Sequence variants of a minibinder against an FMN reductase-like protein

The target was an NADPH-dependent FMN reductase-like domain-containing protein from Streptomycetaceae.

Target sequence: MKFVAIVGSLRAGSLNRAVALSAADLCDPGVELTVFEGLAGLPFFEHDVEVVAPPAPVLAFRAQLAAADAVLITCPEYAAGMSGVLKNGLEWIVGGGELVDKPVAVVTASPATTGGERARAWTTETLRMMGADVLPESMSIPVAGSKIKGGRVADEGLRAQLRGVLAAMARSAKEKAELAAAEG

Starting binder: MEDYELGYNLFMFHRDSVKEYESRIAASGKEPAPEQQANLAVKKGNLPKTEKNFWRLLKEWLEANS

Folding the sequences together gives this model.
Amino acid sequence: MKFVAIVGSLRAGSLNRAVALSAADLCDPGVELTVFEGLAGLPFFEHDVEVVAPPAPVLAFRAQLAAADAVLITCPEYAAGMSGVLKNGLEWIVGGGELVDKPVAVVTASPATTGGERARAWTTETLRMMGADVLPESMSIPVAGSKIKGGRVADEGLRAQLRGVLAAMARSAKEKAELAAAEG
Amino acid sequence: MEDYELGYNLFMFHRDSVKEYESRIAASGKEPAPEQQANLAVKKGNLPKTEKNFWRLLKEWLEANS
Repeated sequence: MKFVAIVGSLRAGSLNRAVALSAADLCDPGVELTVFEGLAGLPFFEHDVEVVAPPAPVLAFRAQLAAADAVLITCPEYAAGMSGVLKNGLEWIVGGGELVDKPVAVVTASPATTGGERARAWTTETLRMMGADVLPESMSIPVAGSKIKGGRVADEGLRAQLRGVLAAMARSAKEKAELAAAEG
Repeated sequence: MEDYELGYNLFMFHRDSVKEYESRIAASGKEPAPEQQANLAVKKGNLPKTEKNFWRLLKEWLEANS
């Protein structure tokens, strides 16, 4: 079973990068989670370009998502919404359809007491409009700086919550694979 | 907005995208390059996927509201 975790932040000390890397560490045997940190390599979305032919970095990003059985998105709250780089990546994906009916979990990590809940809500709305199956186990992590040490989630309660998110992703992906086999 | 209405809008979005791409190729008067052919194939492949997603969401809504 293959997961992709999209890191919605570019900065070196990103709390959301730490969450994604921790998710990769916490996966059950039989799950391979690949962390995607390439949002900076995507050019600005242009409709006229996408209609003709997406550029190579976009095609590679789409192929990675197409091969994934479920997707994790980790994202900071920048200016009361999702990061600009994440939004740009999602704009490139809508035309490819790689997230249609695909399980997606959204996790926002923030030093704020709200945990980036506005960013999670906006990201969820965007993903639903793109046809993604956004999991109810999606969550916001308040005061996330205190829960992360050495670039990894150290808080045992949060580690347990992340295992729950990964388990929900696996259950949903398995259910969709079984439905697809039954239709075949 | 209900989930099935979002699903319908997504299906129509992809249908309109295929029409737009085909129209641009026709207006150019040229045979599409391999990358353009691959992109059109992806867009055409999305139509049945998004239509199936719409019908599934509508069925779920009807069952929940019966």

All structures and binding outcomes were predictions from modeled complexes of target and binder, not measurements.

Candidate 1. Lys49Phe, Lys52His and Arg56Asn altered the binder's second helix. Lys49 had contacted target Gly97 and Val100, while Lys52 and Arg56 had formed salt bridges with target Glu183 and Asp101, respectively. Relative to the start, the edits were predicted to strongly disfavor complex formation. No reliable binding geometry emerged, possibly because both salt bridges were given up.

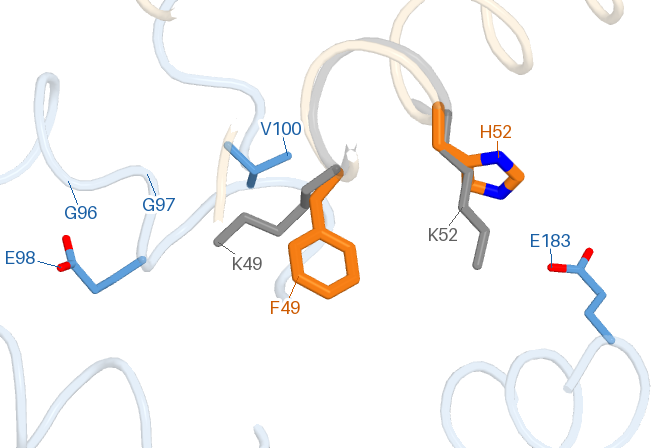
Lys49Phe and Lys52His near target Gly97, Val100 and Glu183, with old side chains gray, new ones orange and target residues blue. Throughout, dashed lines are the polar contacts of just the one model drawn; the text follows the consensus of the predictions, so the two can differ.

Candidate 2. Asn39Ile, Lys43Ser and Lys49Thr were combined. Asn39 had hydrogen-bonded to the target backbone from Glu50 to Val52, Lys43 had paired with target Glu50, and Lys49 had met target Gly97 and Val100. Predicted affinity was severely compromised, and the start remained the current lead. The binder could not be placed with confidence, perhaps because isoleucine's side chain cannot hydrogen-bond and serine carries no charge.

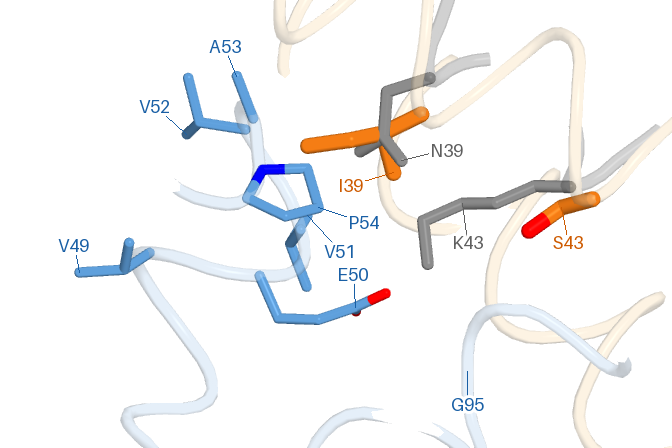
Asn39Ile and Lys43Ser, overlaid on the earlier pose, near target Glu50, Val51 and Val52.

Candidate 3. Phe13Met, Thr50Trp and Arg56Ile replaced residues that had contacted target Val94, Val100 and Asp101, respectively. With these edits, modeled affinity slipped. The new contacts were uncertain, although tryptophan's bulk or the loss of arginine's charge may have contributed.

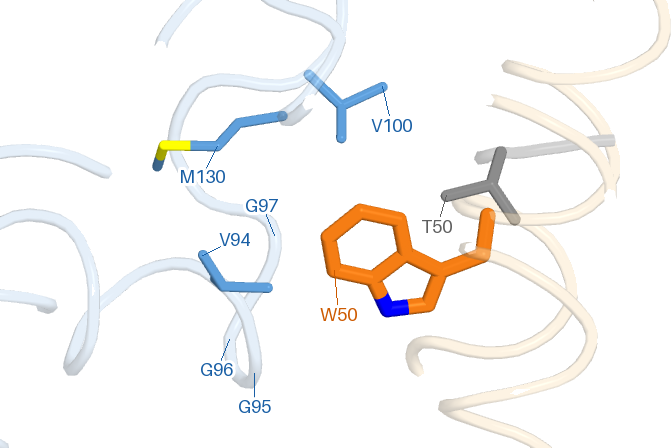
Thr50Trp near target Val94, Val100 and Met130.

Candidate 4. Phe13Tyr, Tyr21Leu and Lys49Met spanned both helices. Phe13 had rested on target Val94, Tyr21 on target Val51 and Val52, and Lys49 on target Val100, the latter two binder residues also making backbone hydrogen bonds. The edits were predicted to strongly favor complex formation, and this became the current lead. Tyr13 stayed on target Val94, Leu21 met target Val51, and Met49 lay against target Gly97 and Val100. Elsewhere, Asn39 gained packing against target Val52, while Asn46 lost its bond to target Gly95 and Thr50 left target Val100. Nonpolar side chains may have suited these valine-rich patches, though no edit was isolated.

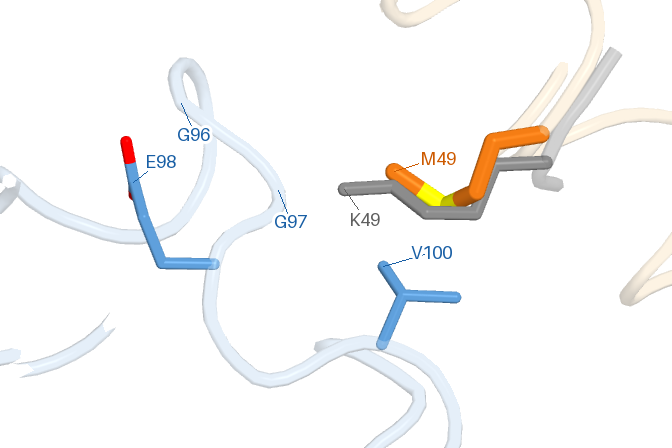
Lys49Met near target Gly97 and Val100.

Candidate 5. Asp3Trp, His14Thr and Asn39Trp changed three polar contacts. Asp3 had paired with target Arg128, while His14 and Asn39 had bonded to the target backbone at Val94 and at Glu50 to Val52, respectively. Computed affinity was greatly compromised relative to the current lead. No dependable complex was obtained, plausibly because bulky rings could not replace the salt bridge and backbone bonds.

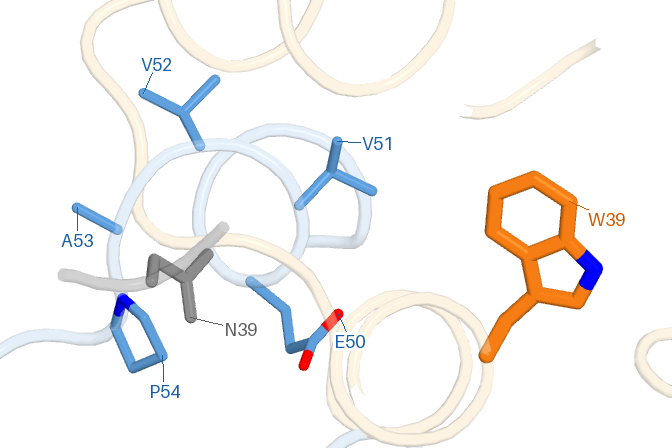
Asn39Trp, overlaid on the earlier pose, near target Glu50 to Pro54.

Candidate 6. Gln36Val replaced a residue lying against target Val52, and Val42His one that had no stable target contact in the current lead. Predicted affinity climbed, and both edits were carried forward. Val36 only grazed target Val52 and Ala53, whereas His42 hydrogen-bonded to target Glu98 and the Gly96 backbone. These bonds offered a plausible explanation, but the two edits were not tested apart.

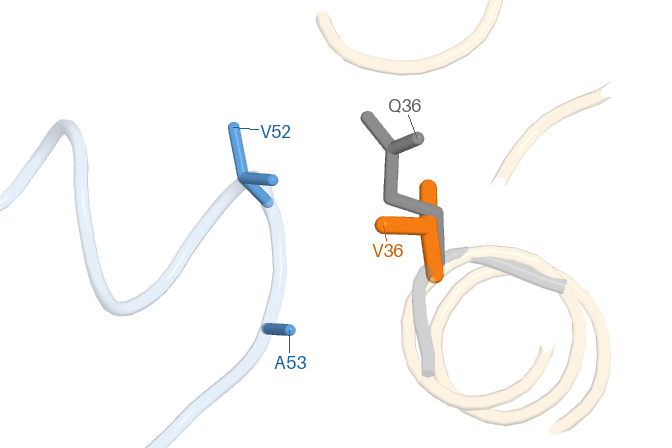
Gln36Val near target Val52 and Ala53.

Candidate 7. Asp3Glu and Arg24Lys exchanged the salt-bridge partners of target Arg128 and Asp48 for residues of the same charge. In the model, complex formation seemed essentially unaffected, and the current lead was retained. Glu3 kept its bridge, while Lys24 lost its own and settled against target Val51 and Val52. That packing may have offset the loss.

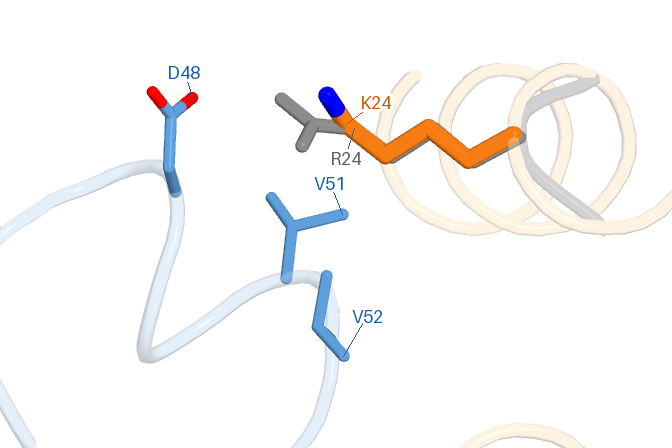
Arg24Lys near target Asp48, Val51 and Val52.

Candidate 8. Asp3Glu was combined with Glu20Asp and Lys43Tyr. Asp3 and Lys43 had paired with target Arg128 and Glu50, and Glu20 had hydrogen-bonded to target His47. Expected affinity was heavily compromised. Glu3 again held its bridge, but Asp20 touched only target Val51. Tyr43 bonded to the target's Glu50 backbone and lay against its Val51 and Gly95. Although binder Tyr13 gained a bond to target Glu50, the lost His47 bond and Glu50 salt bridge probably mattered more.

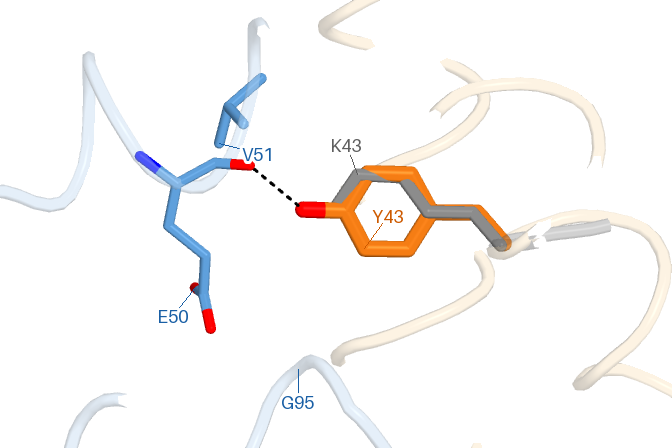
Lys43Tyr near target Glu50, Val51 and Gly95.

Candidate 9. Leu21Phe, Asn46Asp and Met49Asp were made together. Leu21 had brushed target Val51 and Val52, Asn46 had bonded to the target Gly96 backbone, and Met49 had covered target Gly97 and Val100. Modeled affinity fell sharply. The binding arrangement was unresolved, but added carboxylates would likely be unwelcome beside a target loop bearing Glu98 and Asp101.

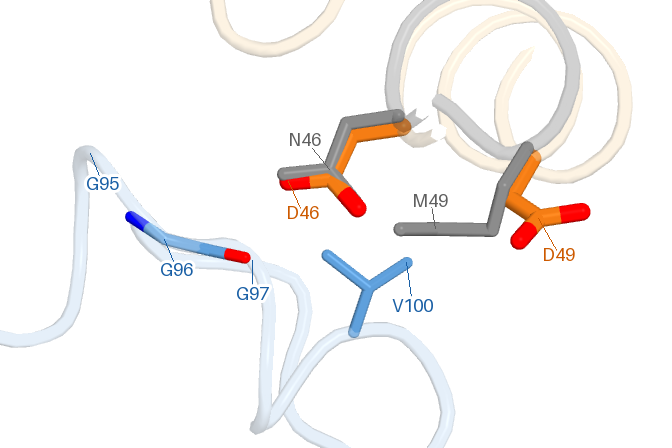
Asn46Asp and Met49Asp near target Gly96, Gly97 and Val100.

Candidate 10. The edits were Glu2His, Leu10Phe and Met49Gln. Glu2 had scarcely reached target Arg128, Leu10 had rested on target Met130, and Met49 on target Gly97 and Val100. The combination was predicted to strongly disfavor complex formation. His2 made no lasting contact, Phe10 spread across target Val94, Val100, Met129 and Met130, and Gln49 kept only target Val100. The ring may have crowded its site, or the polar glutamine may have packed less well than methionine.

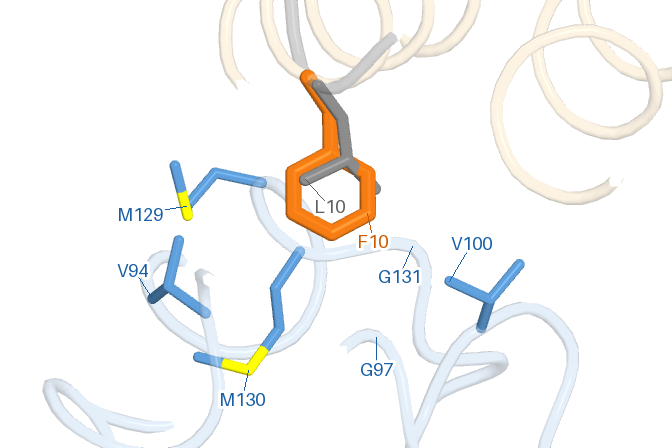
Leu10Phe near target Val94, Val100, Met129 and Met130.

Candidate 11. Leu6Gln replaced a residue lying against target Arg128 and Met129, and Tyr13Trp one against target Val94. Predicted affinity was compromised. Gln6 bonded to the target Met129 backbone, and Trp13 contacted target Val94 and Gly95. The new bond may not have repaid the lost leucine packing, although a cost from the larger ring could not be excluded.

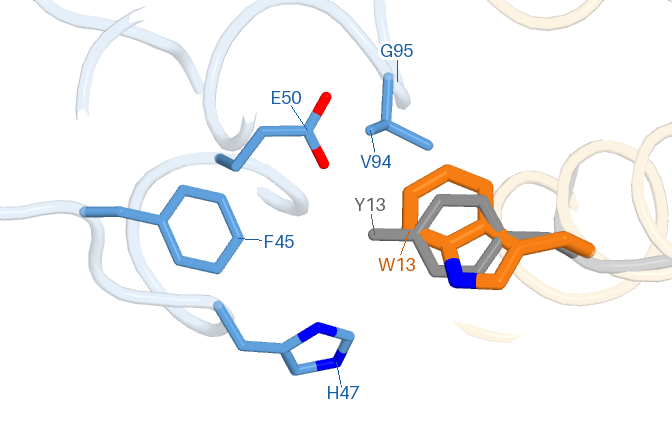
Tyr13Trp near target Val94 and Gly95.

Candidate 12. Leu10Phe was joined by His42Thr and Met49Val. Leu10 had touched target Met130, His42 had bonded to target Gly96 and Glu98, and Met49 had covered target Gly97 and Val100. Computed affinity slipped. Phe10 again made broader contacts, but Thr42 had no stable partner and Val49 reached only target Val100. The shorter side chains probably held the target loop less well.

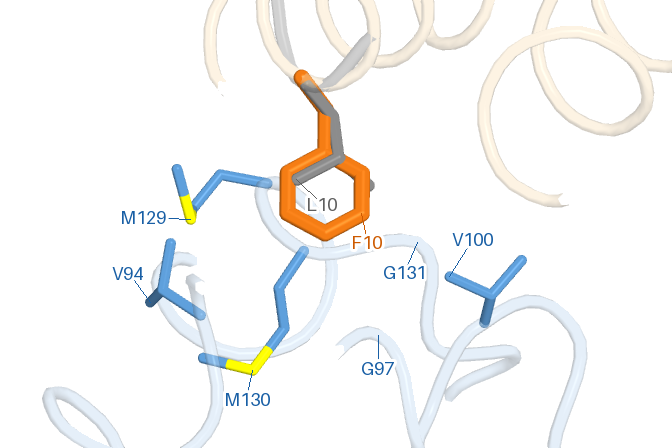
Leu10Phe beside target Val94, Gly97, Val100 and Met130.

Candidate 13. Phe11Trp and Leu47Val changed residues without persistent target contacts, while Asn39Thr changed one bonded to the target backbone from Glu50 to Val52. The edits were predicted to favor complex formation, and this became the current lead. Thr39 kept only the bond to target Val52, along with packing from Val52 to Pro54, and binder Leu21 settled against target Val52. Trp11 and Val47 still lacked stable target partners. The contacts did not clearly explain the gain.

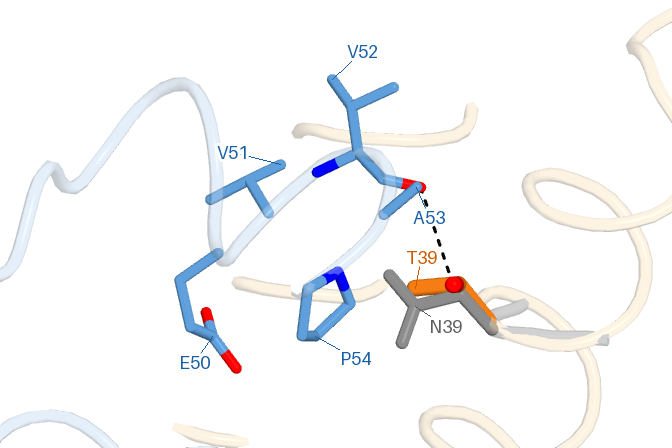
Asn39Thr near target Val52, Ala53 and Pro54.

Candidate 14. Leu21Met replaced a residue resting on target Val52, and Lys43His one that had paired with target Glu50 and touched its neighbor Val51. Modeled affinity was severely compromised. No trustworthy pose was found. As in candidates 2 and 8, removing the Lys43 charge was a likely cause, though it was never changed alone.

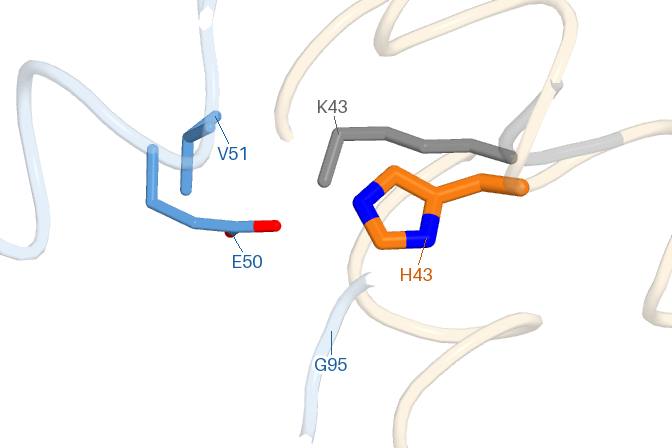
Lys43His, overlaid on the earlier pose, near target Glu50, Val51 and Gly95.

Candidate 15. His14Trp, Ser17Lys and Asn46His enlarged three side chains. His14 and Asn46 had bonded to the target backbone at Val94 and Gly96, and Ser17 had lightly touched target Val51. Predicted affinity dropped steeply. Trp14 lay along target Gly95 to Gly97 without the Val94 bond, Lys17 engaged target His47 and Glu50, and His46 kept the Gly96 bond. Despite further new contacts, binder Met1, Thr39 and Met49 lost theirs with target Arg128, Ala53 and Gly97, respectively, suggesting that the added bulk shifted the fit.

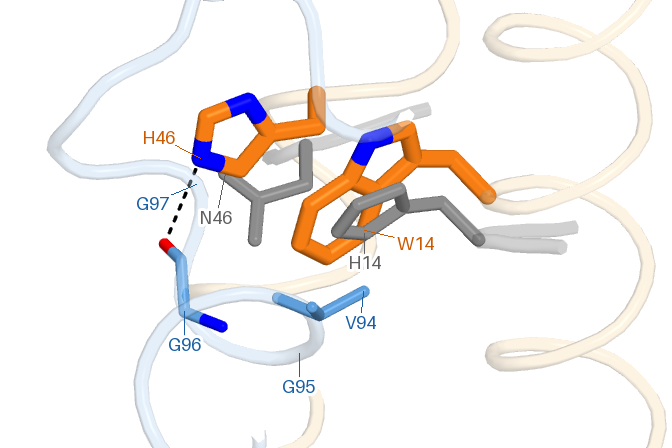
His14Trp and Asn46His near target Val94 to Gly97.

Candidate 13 was the best design overall, with predicted binding far better than that of the start. It carried Phe11Trp, Phe13Tyr, Tyr21Leu, Gln36Val, Asn39Thr, Val42His, Leu47Val and Lys49Met.

Final binder: MEDYELGYNLWMYHRDSVKELESRIAASGKEPAPEVQATLAHKKGNVPMTEKNFWRLLKEWLEANS

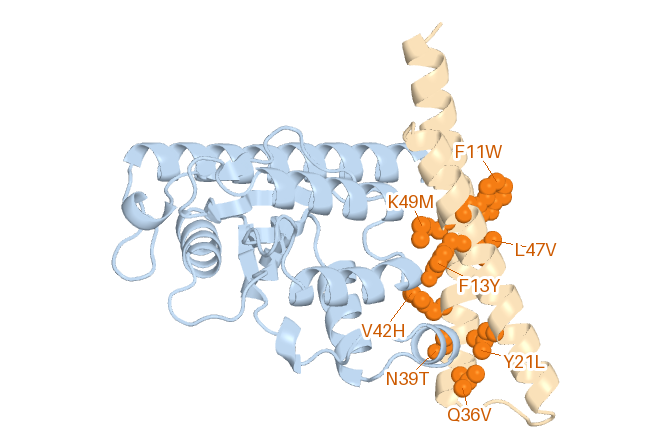
The final complex, with the target pale blue, the binder pale orange and side chains that differ from the start as orange spheres.

Because edits came in groups, preferences at single positions remained inferences. The predictions favored largely nonpolar packing by binder Leu6 and Leu10 on target Met129 and Met130, Tyr13 on target Val94, Leu21 on target Val52, and Met49 on target Gly97 and Val100. They favored hydrogen bonds to the target backbone from His14, Thr39, His42 and Asn46, and to target His47 from Glu20. Complementary charges completed the interface, with binder Asp3, Lys43, Lys52 and Arg56 facing target Arg128, Glu50, Glu183 and Asp101, respectively. Charge-preserving edits at binder positions 3 and 24 were tolerated. The predictions disfavored combinations that removed the positive charge at binder positions 43, 52 or 56, put acids at 46 and 49, or added large aromatic rings at 10, 14 or 39, even where contacts became more extensive.